Engineer: The target is the Activator of Hsp90 ATPase-like protein from Microbacterium: MPFRNAATLQAWLEEFLASGDHAGFAGTVRVIPQDGADGADTGLVGVKFERLSTTTAIRPEQPGSARWLVSFEPRDTPVSMPPEQVSALAEDLTYVARLCRFLEQKSAQYLEGDQP

The starting nanobody, numbered sequentially along its chain, is: QVQLQESGGGLVQAGGSLRLSCAASGFTVGGFFDGWYRQAPGKEREFVAWILFGEFTNYADSVKGRFTISRDNAKNTVYLQMNSLKPEDTAVYYCARLTLDDFDVNRYWGQGTQVTVSS

Structure prediction before any mutation:
């Protein structure tokens, strides 16, 4: 049975964004569609930071797990920022961490209830 | 412009091994996500394995311990090593790559390669 398919993740993302507690994230957050019949629990959320070119993904630890991880694309070259941009990036990372925790909470609720 | 080409499929006896390859061409930015999916006759396409950033892997429960996904960045090629094959692994196997540019998620599929496992 599908769990965390693209439509489910999109609904969860919209719920997170509508909560209003999350100050404007300067980058982009998007559900990445990875649908499949069996083992459809392959949901993925892509993150692009305005202030950092490193592509980032919020992903389940594994299929069926309610735990989620934030993974960063390996870099070939260093990145350098002035201190104020580092501080702004920290706010963006905090936002990503909050979204990741929200996805964990929704996933745990979904697994307990076997909800659509 | 952008193409994925699978190879390495074929007929194999149960217990045997195959290695699938997915060569990617036309990409200006390396793929951040690569995956293998399969579709048996009369069934929906199902997840087999994915590799994120060429490093982090995940597998469907039905293939864990038997299949290994890997990526060779120099060749821009993704592999699926399939060991201890079973008749239920019979399917057309598709590779997929996702790239993320500034504003879009772009998903590319290969044409598929047949894997047939006889008992």

Analyst: Every structure and binding effect here is computed, not measured.

Engineer: The first candidate is Trp50Glu, in the binder's CDR2, where the tryptophan only grazes target Thr42. What happens?

Analyst: The swap is predicted to be deleterious, so the starting design remains the current lead. No reliable binding pose emerges, and that faint contact does little to explain why.

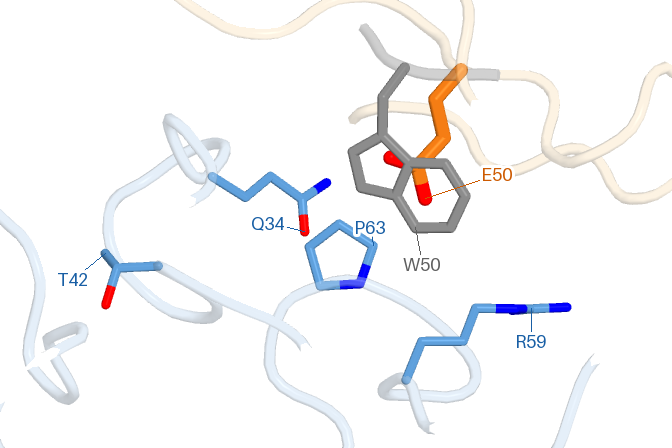
Trp50Glu near target Gln34, Thr42, Arg59 and Pro63, with the old side chain gray, the new one orange and target residues blue. These views use one predicted model apiece and draw its polar contacts as dashes; a bond that most other predictions lack is treated as absent in the text.

Engineer: What about Phe33Ile with Phe53Val? In CDR1, Phe33 rests on target Gln34 and Leu44, while CDR2's Phe53 covers target Thr55 to Ala57 and Ser71 to Glu73.

Analyst: This pair is predicted to be deleterious, and the binder cannot be placed with confidence. Valine may be too small for that broad patch, though the two effects cannot be separated.

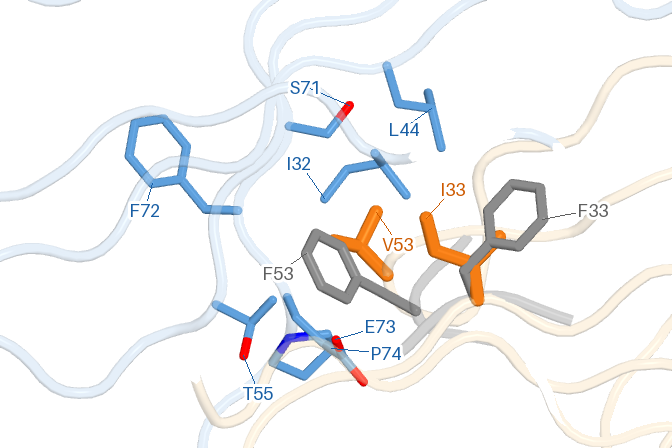
Phe33Ile and Phe53Val with target Ile32, Leu44, Thr55 and Ser71 to Pro74.

Engineer: Next come Gly54Asp in CDR2 and Arg107Gln in CDR3. Gly54 has no stable contact, and Arg107 brushes target Pro33, Gln34 and Asp35.

Analyst: Together they are predicted to be beneficial, and both enter the current lead. Asp54 forms a salt bridge with target Arg59 and a hydrogen bond to Ser71, while Gln107 bonds to the backbone of target Asp35. The binder's framework residues Tyr37 and Phe47 also gain packing on target Gly36 and Ala40. Either new polar anchor could account for the gain.

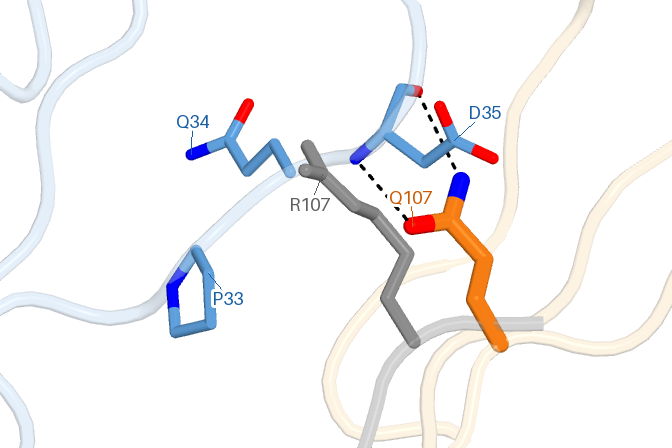
Arg107Gln beside target Pro33, Gln34 and Asp35.

Engineer: In this lead, Phe33 lies against target Gln34. How does Phe33Tyr fare?

Analyst: It is predicted to be neutral and is not kept. Tyr33 hydrogen-bonds to the backbone of target Pro33 and contacts Gln34 and Leu44, but binder Gln107 loses its bond to target Asp35. Gains and losses may cancel.

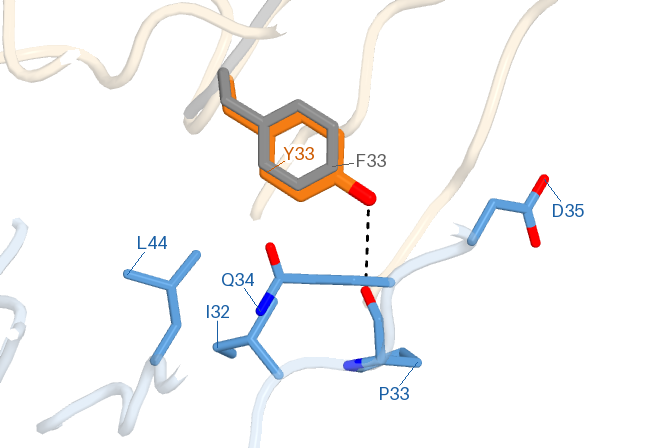
Phe33Tyr with target Ile32 to Asp35 and Leu44.

Engineer: And Phe32Met with Leu52Asp? CDR1's Phe32 touches target Ile32, Thr55 and Ala57, and CDR2's Leu52 touches target Leu44 and Arg59.

Analyst: The prediction is strongly deleterious, with no dependable pose. Burying a charge beside target Leu44 may be costly despite the nearby arginine, and methionine may fill the ring's space poorly.

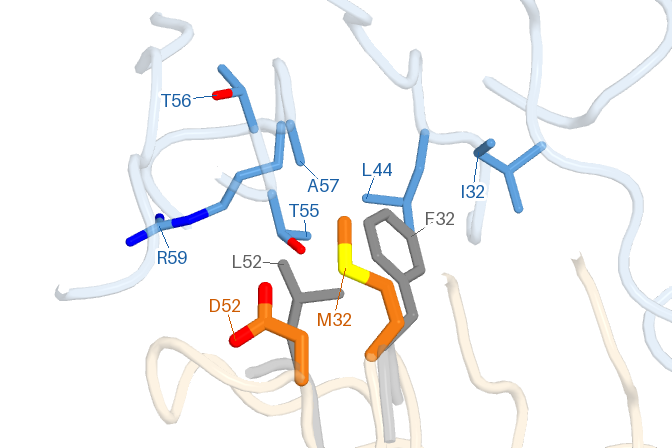
Phe32Met and Leu52Asp, laid onto the earlier design's pose, near target Ile32, Leu44, Thr55 and Arg59.

Engineer: Another candidate pairs Phe53His with Val105Asp. Phe53 sits on target Ala57 and Ser71 to Glu73, and CDR3's Val105 on target Pro33.

Analyst: That is predicted to be highly deleterious. No convincing complex forms, perhaps because two nonpolar contacts turn polar at once.

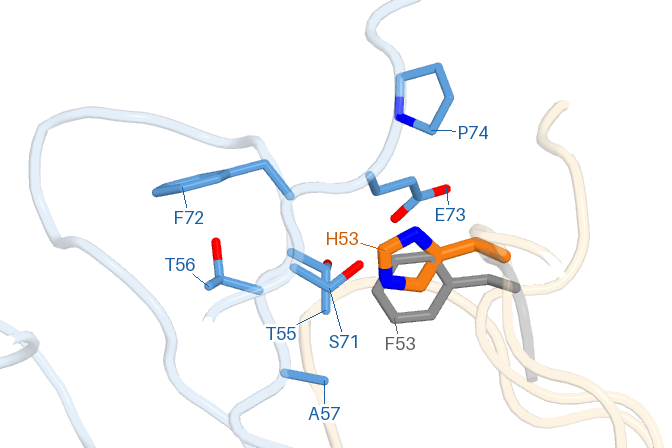
Phe53His against target Thr55 to Ala57 and Ser71 to Pro74.

Engineer: Suppose Phe53His comes with Thr57Leu instead? That CDR2 threonine only skims target Pro63.

Analyst: This too is predicted to be strongly deleterious, and the pose is uncertain. The shared histidine is the natural suspect, being smaller and more polar than phenylalanine, but it is not isolated here.

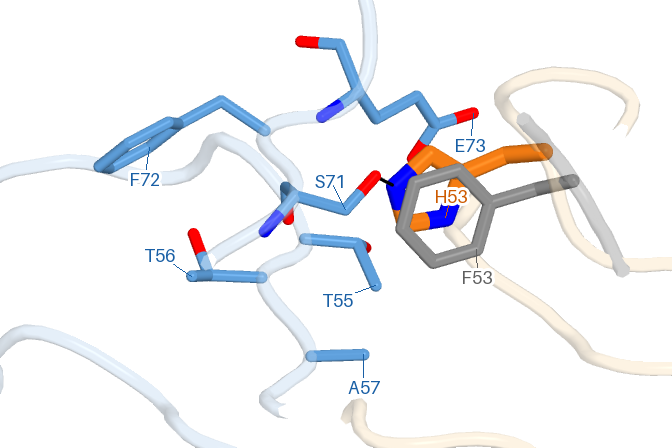
Phe53His with target Thr55 to Ala57 and Ser71 to Glu73.

Engineer: What does Phe33Leu do alone, replacing the ring that meets target Gln34?

Analyst: It is predicted to be strongly beneficial and joins the current lead. Leu33 makes only glancing contact with target Gln34 and Leu44, while binder Leu98 gains packing on Gln34. A smaller side chain may let its neighbors settle, though the contacts hardly explain so large a gain.

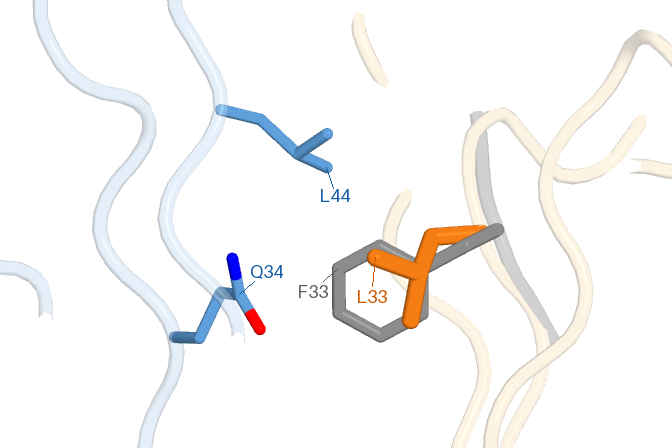
Phe33Leu near target Gln34 and Leu44.

Engineer: Now take Phe103His with Gln107Lys. CDR3's Phe103 spans target Thr28 to Arg30 and Gly46 to Lys48, and Gln107 bonds to target Asp35.

Analyst: A strongly deleterious effect is predicted. His103 keeps a backbone hydrogen bond to target Arg30 but loses the packing, and Lys107 finds no steady partner. Two separate anchors appear to weaken together.

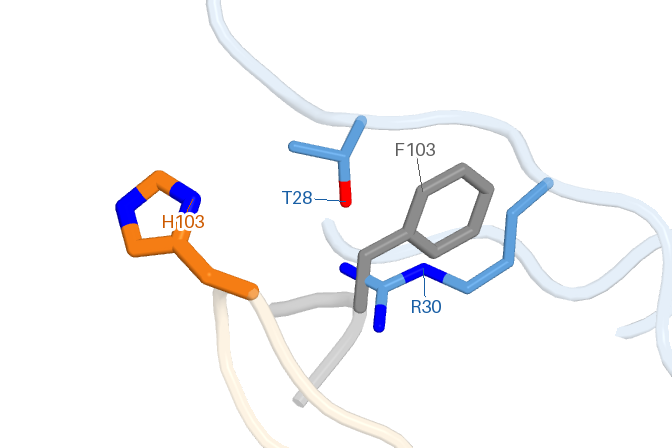
Phe103His near target Thr28 and Arg30, with the old binder laid onto the new pose.

Engineer: How about Phe103Asp on that same patch, plus Val105Leu, where the valine touches target Pro33?

Analyst: The combination is predicted to be deleterious. Asp103 retains the backbone bond and forms a salt bridge with target Lys48, and Leu105 reaches target Ile32 as well as Pro33. Those additions apparently fall short of replacing the ring's broad packing.

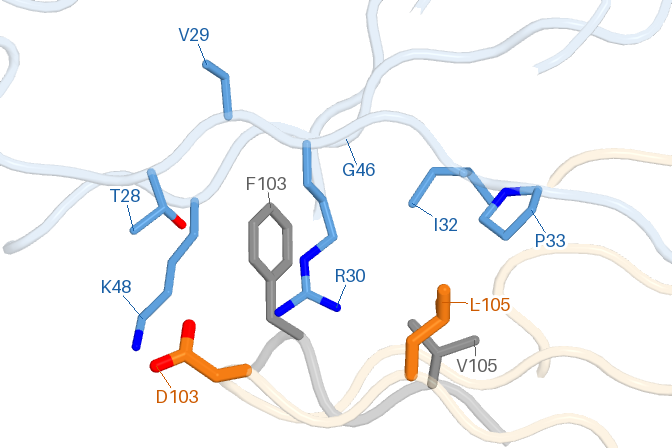
Phe103Asp and Val105Leu with target Arg30, Ile32, Pro33 and Lys48.

Engineer: Phe32Tyr adds a hydroxyl to the ring lying on target Ile32, Thr55 and Ala57. What follows?

Analyst: It is predicted to be highly deleterious. Tyr32 gains a hydrogen bond to the backbone of target Thr56 but leaves Ala57, and binder Leu98, Phe103 and Gln107 each lose a contact. Accommodating the hydroxyl probably shifts the binder enough to disturb CDR3.

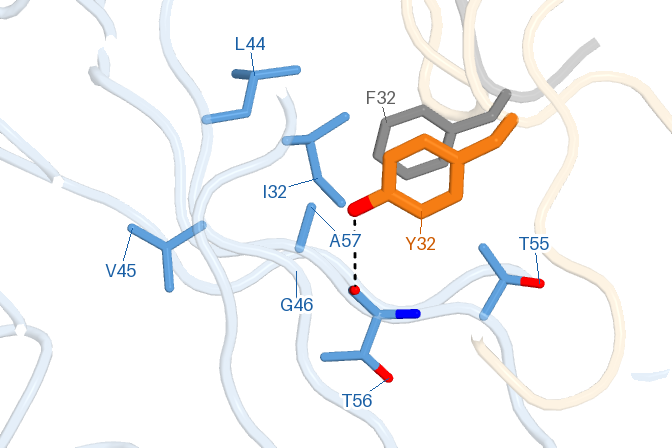
Phe32Tyr among target Ile32, Leu44 and Thr55 to Ala57.

Engineer: Consider Leu33Phe with Phe53Asp. Leu33 grazes target Gln34 and Leu44, and Phe53 now covers target Thr55 to Ala57, Ser71 and Glu73.

Analyst: Strongly deleterious is the prediction, with no trustworthy pose. The first swap undoes an earlier gain. The second puts a negative charge near target Glu73, which may add repulsion to lost packing.

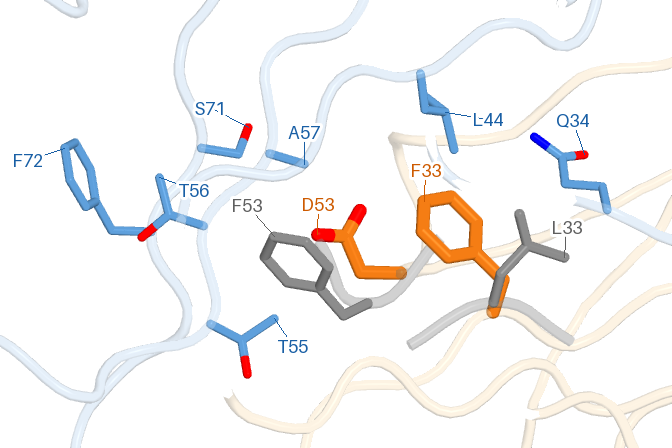
Leu33Phe and Phe53Asp, laid onto the earlier design's pose, near target Gln34, Leu44, Ala57 and Ser71.

Engineer: What of Leu100Tyr with Phe103Ile, both in CDR3? Leu100 contacts target Ile32, and Phe103 occupies the patch around target Arg30 and Lys48.

Analyst: They are predicted to be strongly deleterious. Tyr100 spreads over much of that patch, but Ile103 scarcely reaches target Arg30, and binder Asp102 loses its salt bridge to target Lys48. A ring at position 100 seems unable to stand in for one at 103.

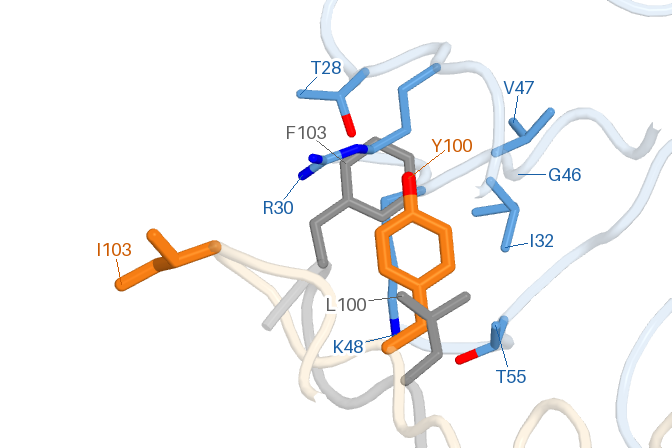
Leu100Tyr and Phe103Ile with target Arg30, Ile32, Gly46 to Lys48 and Thr55.

Engineer: Then there is Asp54Tyr with Phe56Tyr, in CDR2. Asp54 engages target Arg59 and Ser71, while Phe56 lies along target Arg59, Pro60, Gln62 and Pro63.

Analyst: This candidate is predicted to be highly deleterious. Tyr54 trades the salt bridge and hydrogen bond for packing on target Pro74, whereas Tyr56 keeps most of the old contacts. That suggests the missing aspartate matters more, without proving it.

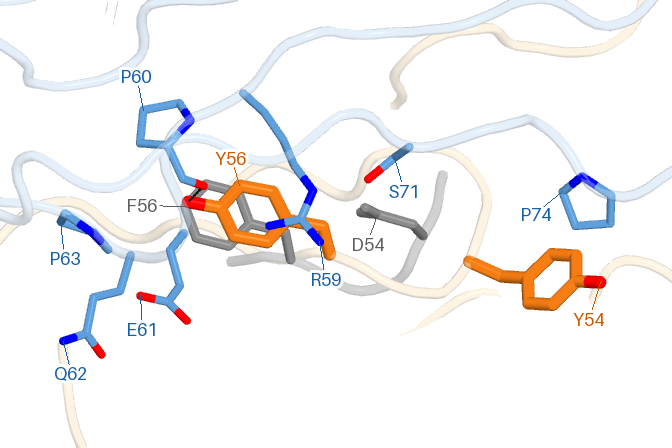
Asp54Tyr and Phe56Tyr beside target Arg59 to Pro63, Ser71 and Pro74.

Engineer: And Phe56Pro with Asp102Glu? Phe56 lines that same target stretch, and Asp102 pairs with target Lys48.

Analyst: The predicted effect is strongly deleterious. Glu102 preserves the salt bridge, but Pro56 makes no lasting contact. Removing the ring is the likelier cause, and proline may also distort CDR2.

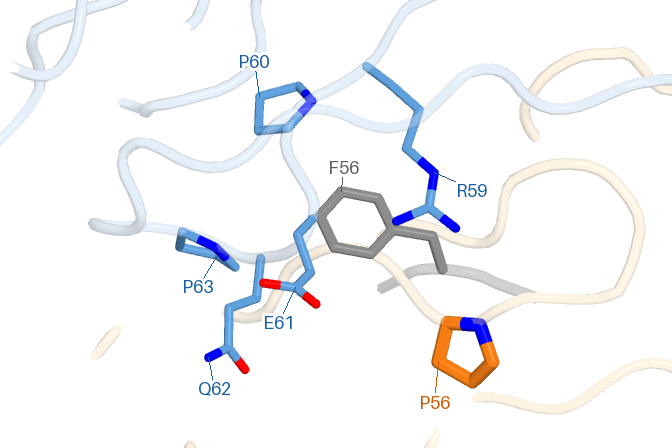
Phe56Pro next to target Arg59 to Pro63.

Engineer: In the current lead, Trp50 hydrogen-bonds to target Gln34 and rests on Thr42 and Leu44. What does Trp50Arg give?

Analyst: It is predicted to be deleterious. Arg50 keeps those contacts and adds a bond to the backbone of target Thr42, yet binder Gln107 lets go of target Asp35. The rigid indole may support the surrounding interface better than a flexible, charged chain.

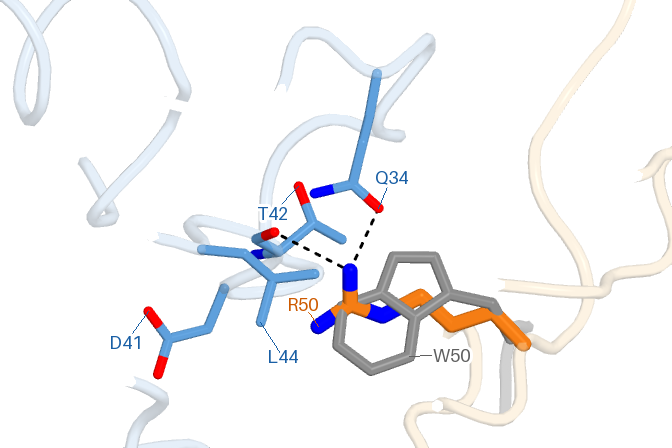
Trp50Arg with target Gln34, Asp41, Thr42 and Leu44.

Engineer: How does Phe56Tyr do alongside Leu98Lys? Phe56 meets target Arg59, Pro60, Gln62 and Pro63, and CDR3's Leu98 meets target Ile32 and Gln34.

Analyst: The two are predicted to be deleterious. Tyr56 holds the same partners, while Lys98 exchanges packing for hydrogen bonds to target Pro33 and Gln34. Binder Phe47 also loses its backbone bond with target Gly36. The new polar contacts may not repay those losses.

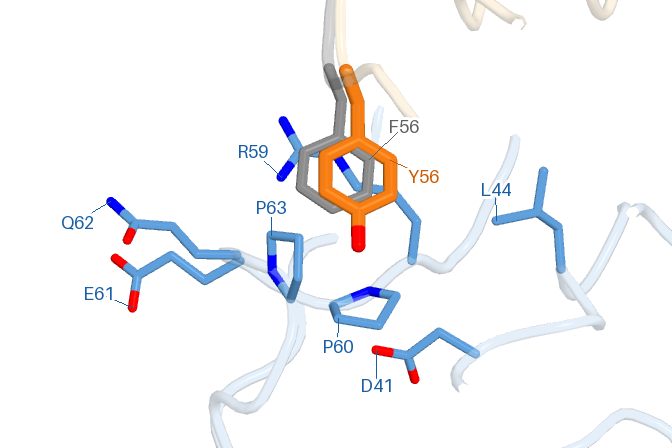
Phe56Tyr near target Asp41, Leu44 and Arg59 to Pro63.

Engineer: What about Leu100Val with Phe103His? Leu100 leans on target Ile32, and Phe103 on target Thr28 to Arg30 and Gly46 to Lys48.

Analyst: That pairing is predicted to be strongly deleterious. Val100 has no stable contact and His103 just brushes target Arg30, so CDR3 probably loses much of its nonpolar grip.

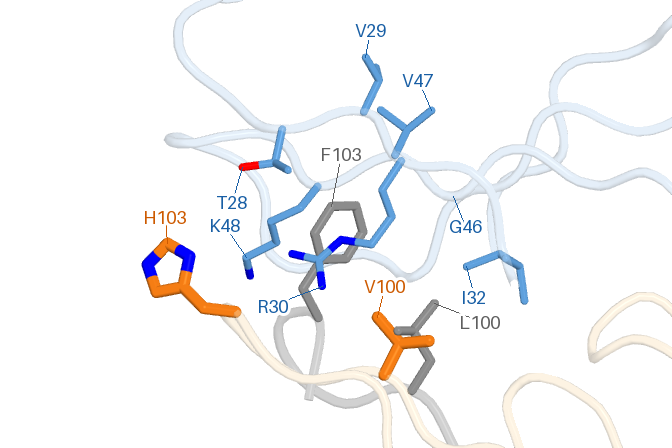
Leu100Val and Phe103His with target Thr28 to Arg30, Ile32 and Gly46 to Lys48.

Engineer: And Gln107Lys by itself? The glutamine lies against target Asp35 and bonds to its backbone.

Analyst: Even alone, it is predicted to be highly deleterious. Lys107 makes no steady contact despite the nearby acid, and binder Tyr37, Phe47 and Leu98 lose some packing. With the original arginine also making little contact, this site seems to favor a well-placed amide over a positive charge.

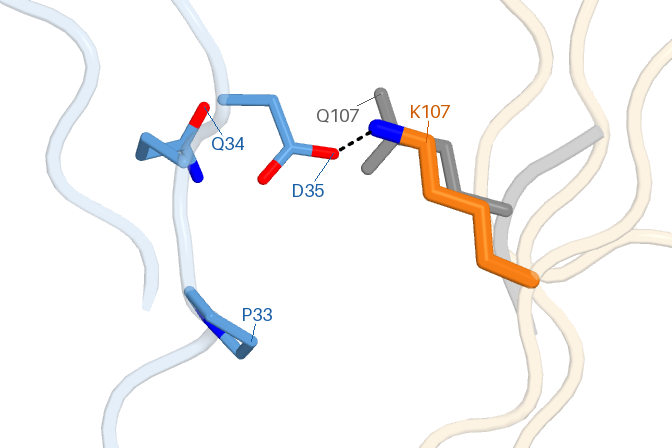
Gln107Lys beside target Pro33, Gln34 and Asp35.

Engineer: Which design comes out best overall?

Analyst: The current lead, carrying Phe33Leu, Gly54Asp and Arg107Gln, is predicted to be far better than the start and has a confidently modelled interface: QVQLQESGGGLVQAGGSLRLSCAASGFTVGGFLDGWYRQAPGKEREFVAWILFDEFTNYADSVKGRFTISRDNAKNTVYLQMNSLKPEDTAVYYCARLTLDDFDVNQYWGQGTQVTVSS

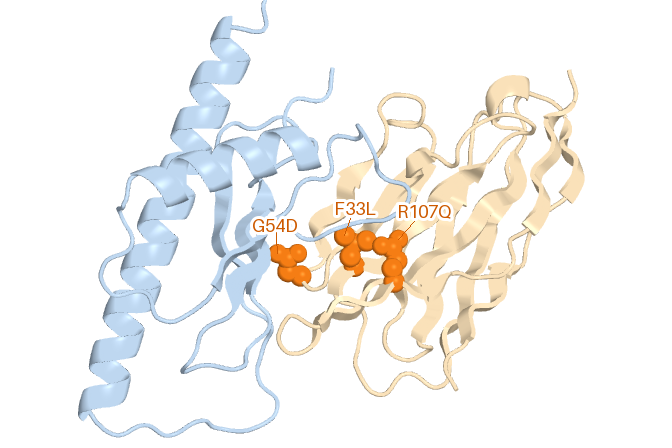
The final complex, with the target pale blue, the binder pale orange and the side chains changed by Phe33Leu, Gly54Asp and Arg107Gln as orange spheres.

Engineer: So what does this target want from a binder?

Analyst: The predictions favor broad aromatic packing: binder Phe32 on target Ile32, Thr55 and Ala57, Phe53 around target Ala57 and Ser71, Phe56 along target Arg59 to Pro63, Phe103 between target Arg30 and Lys48, and Trp50 on target Thr42 and Leu44. They also favor leucine over an aromatic ring at binder position 33, and keeping the leucines at 52, 98 and 100.

The preferred polar anchors are binder Asp54 for target Arg59 and Ser71, an acid at 102 for target Lys48, and Gln107 for the backbone of target Asp35. Single swaps support the choices at binder positions 32, 33, 50 and 107, while the rest are inferred from pairs and contacts.

On the binder, the predictions argue against shrinking the rings at 53, 56 and 103, putting charges at the packing positions, adding a hydroxyl at 32 or placing lysine at 107. They also disfavor a new hydrogen bond or salt bridge that comes at the cost of established packing.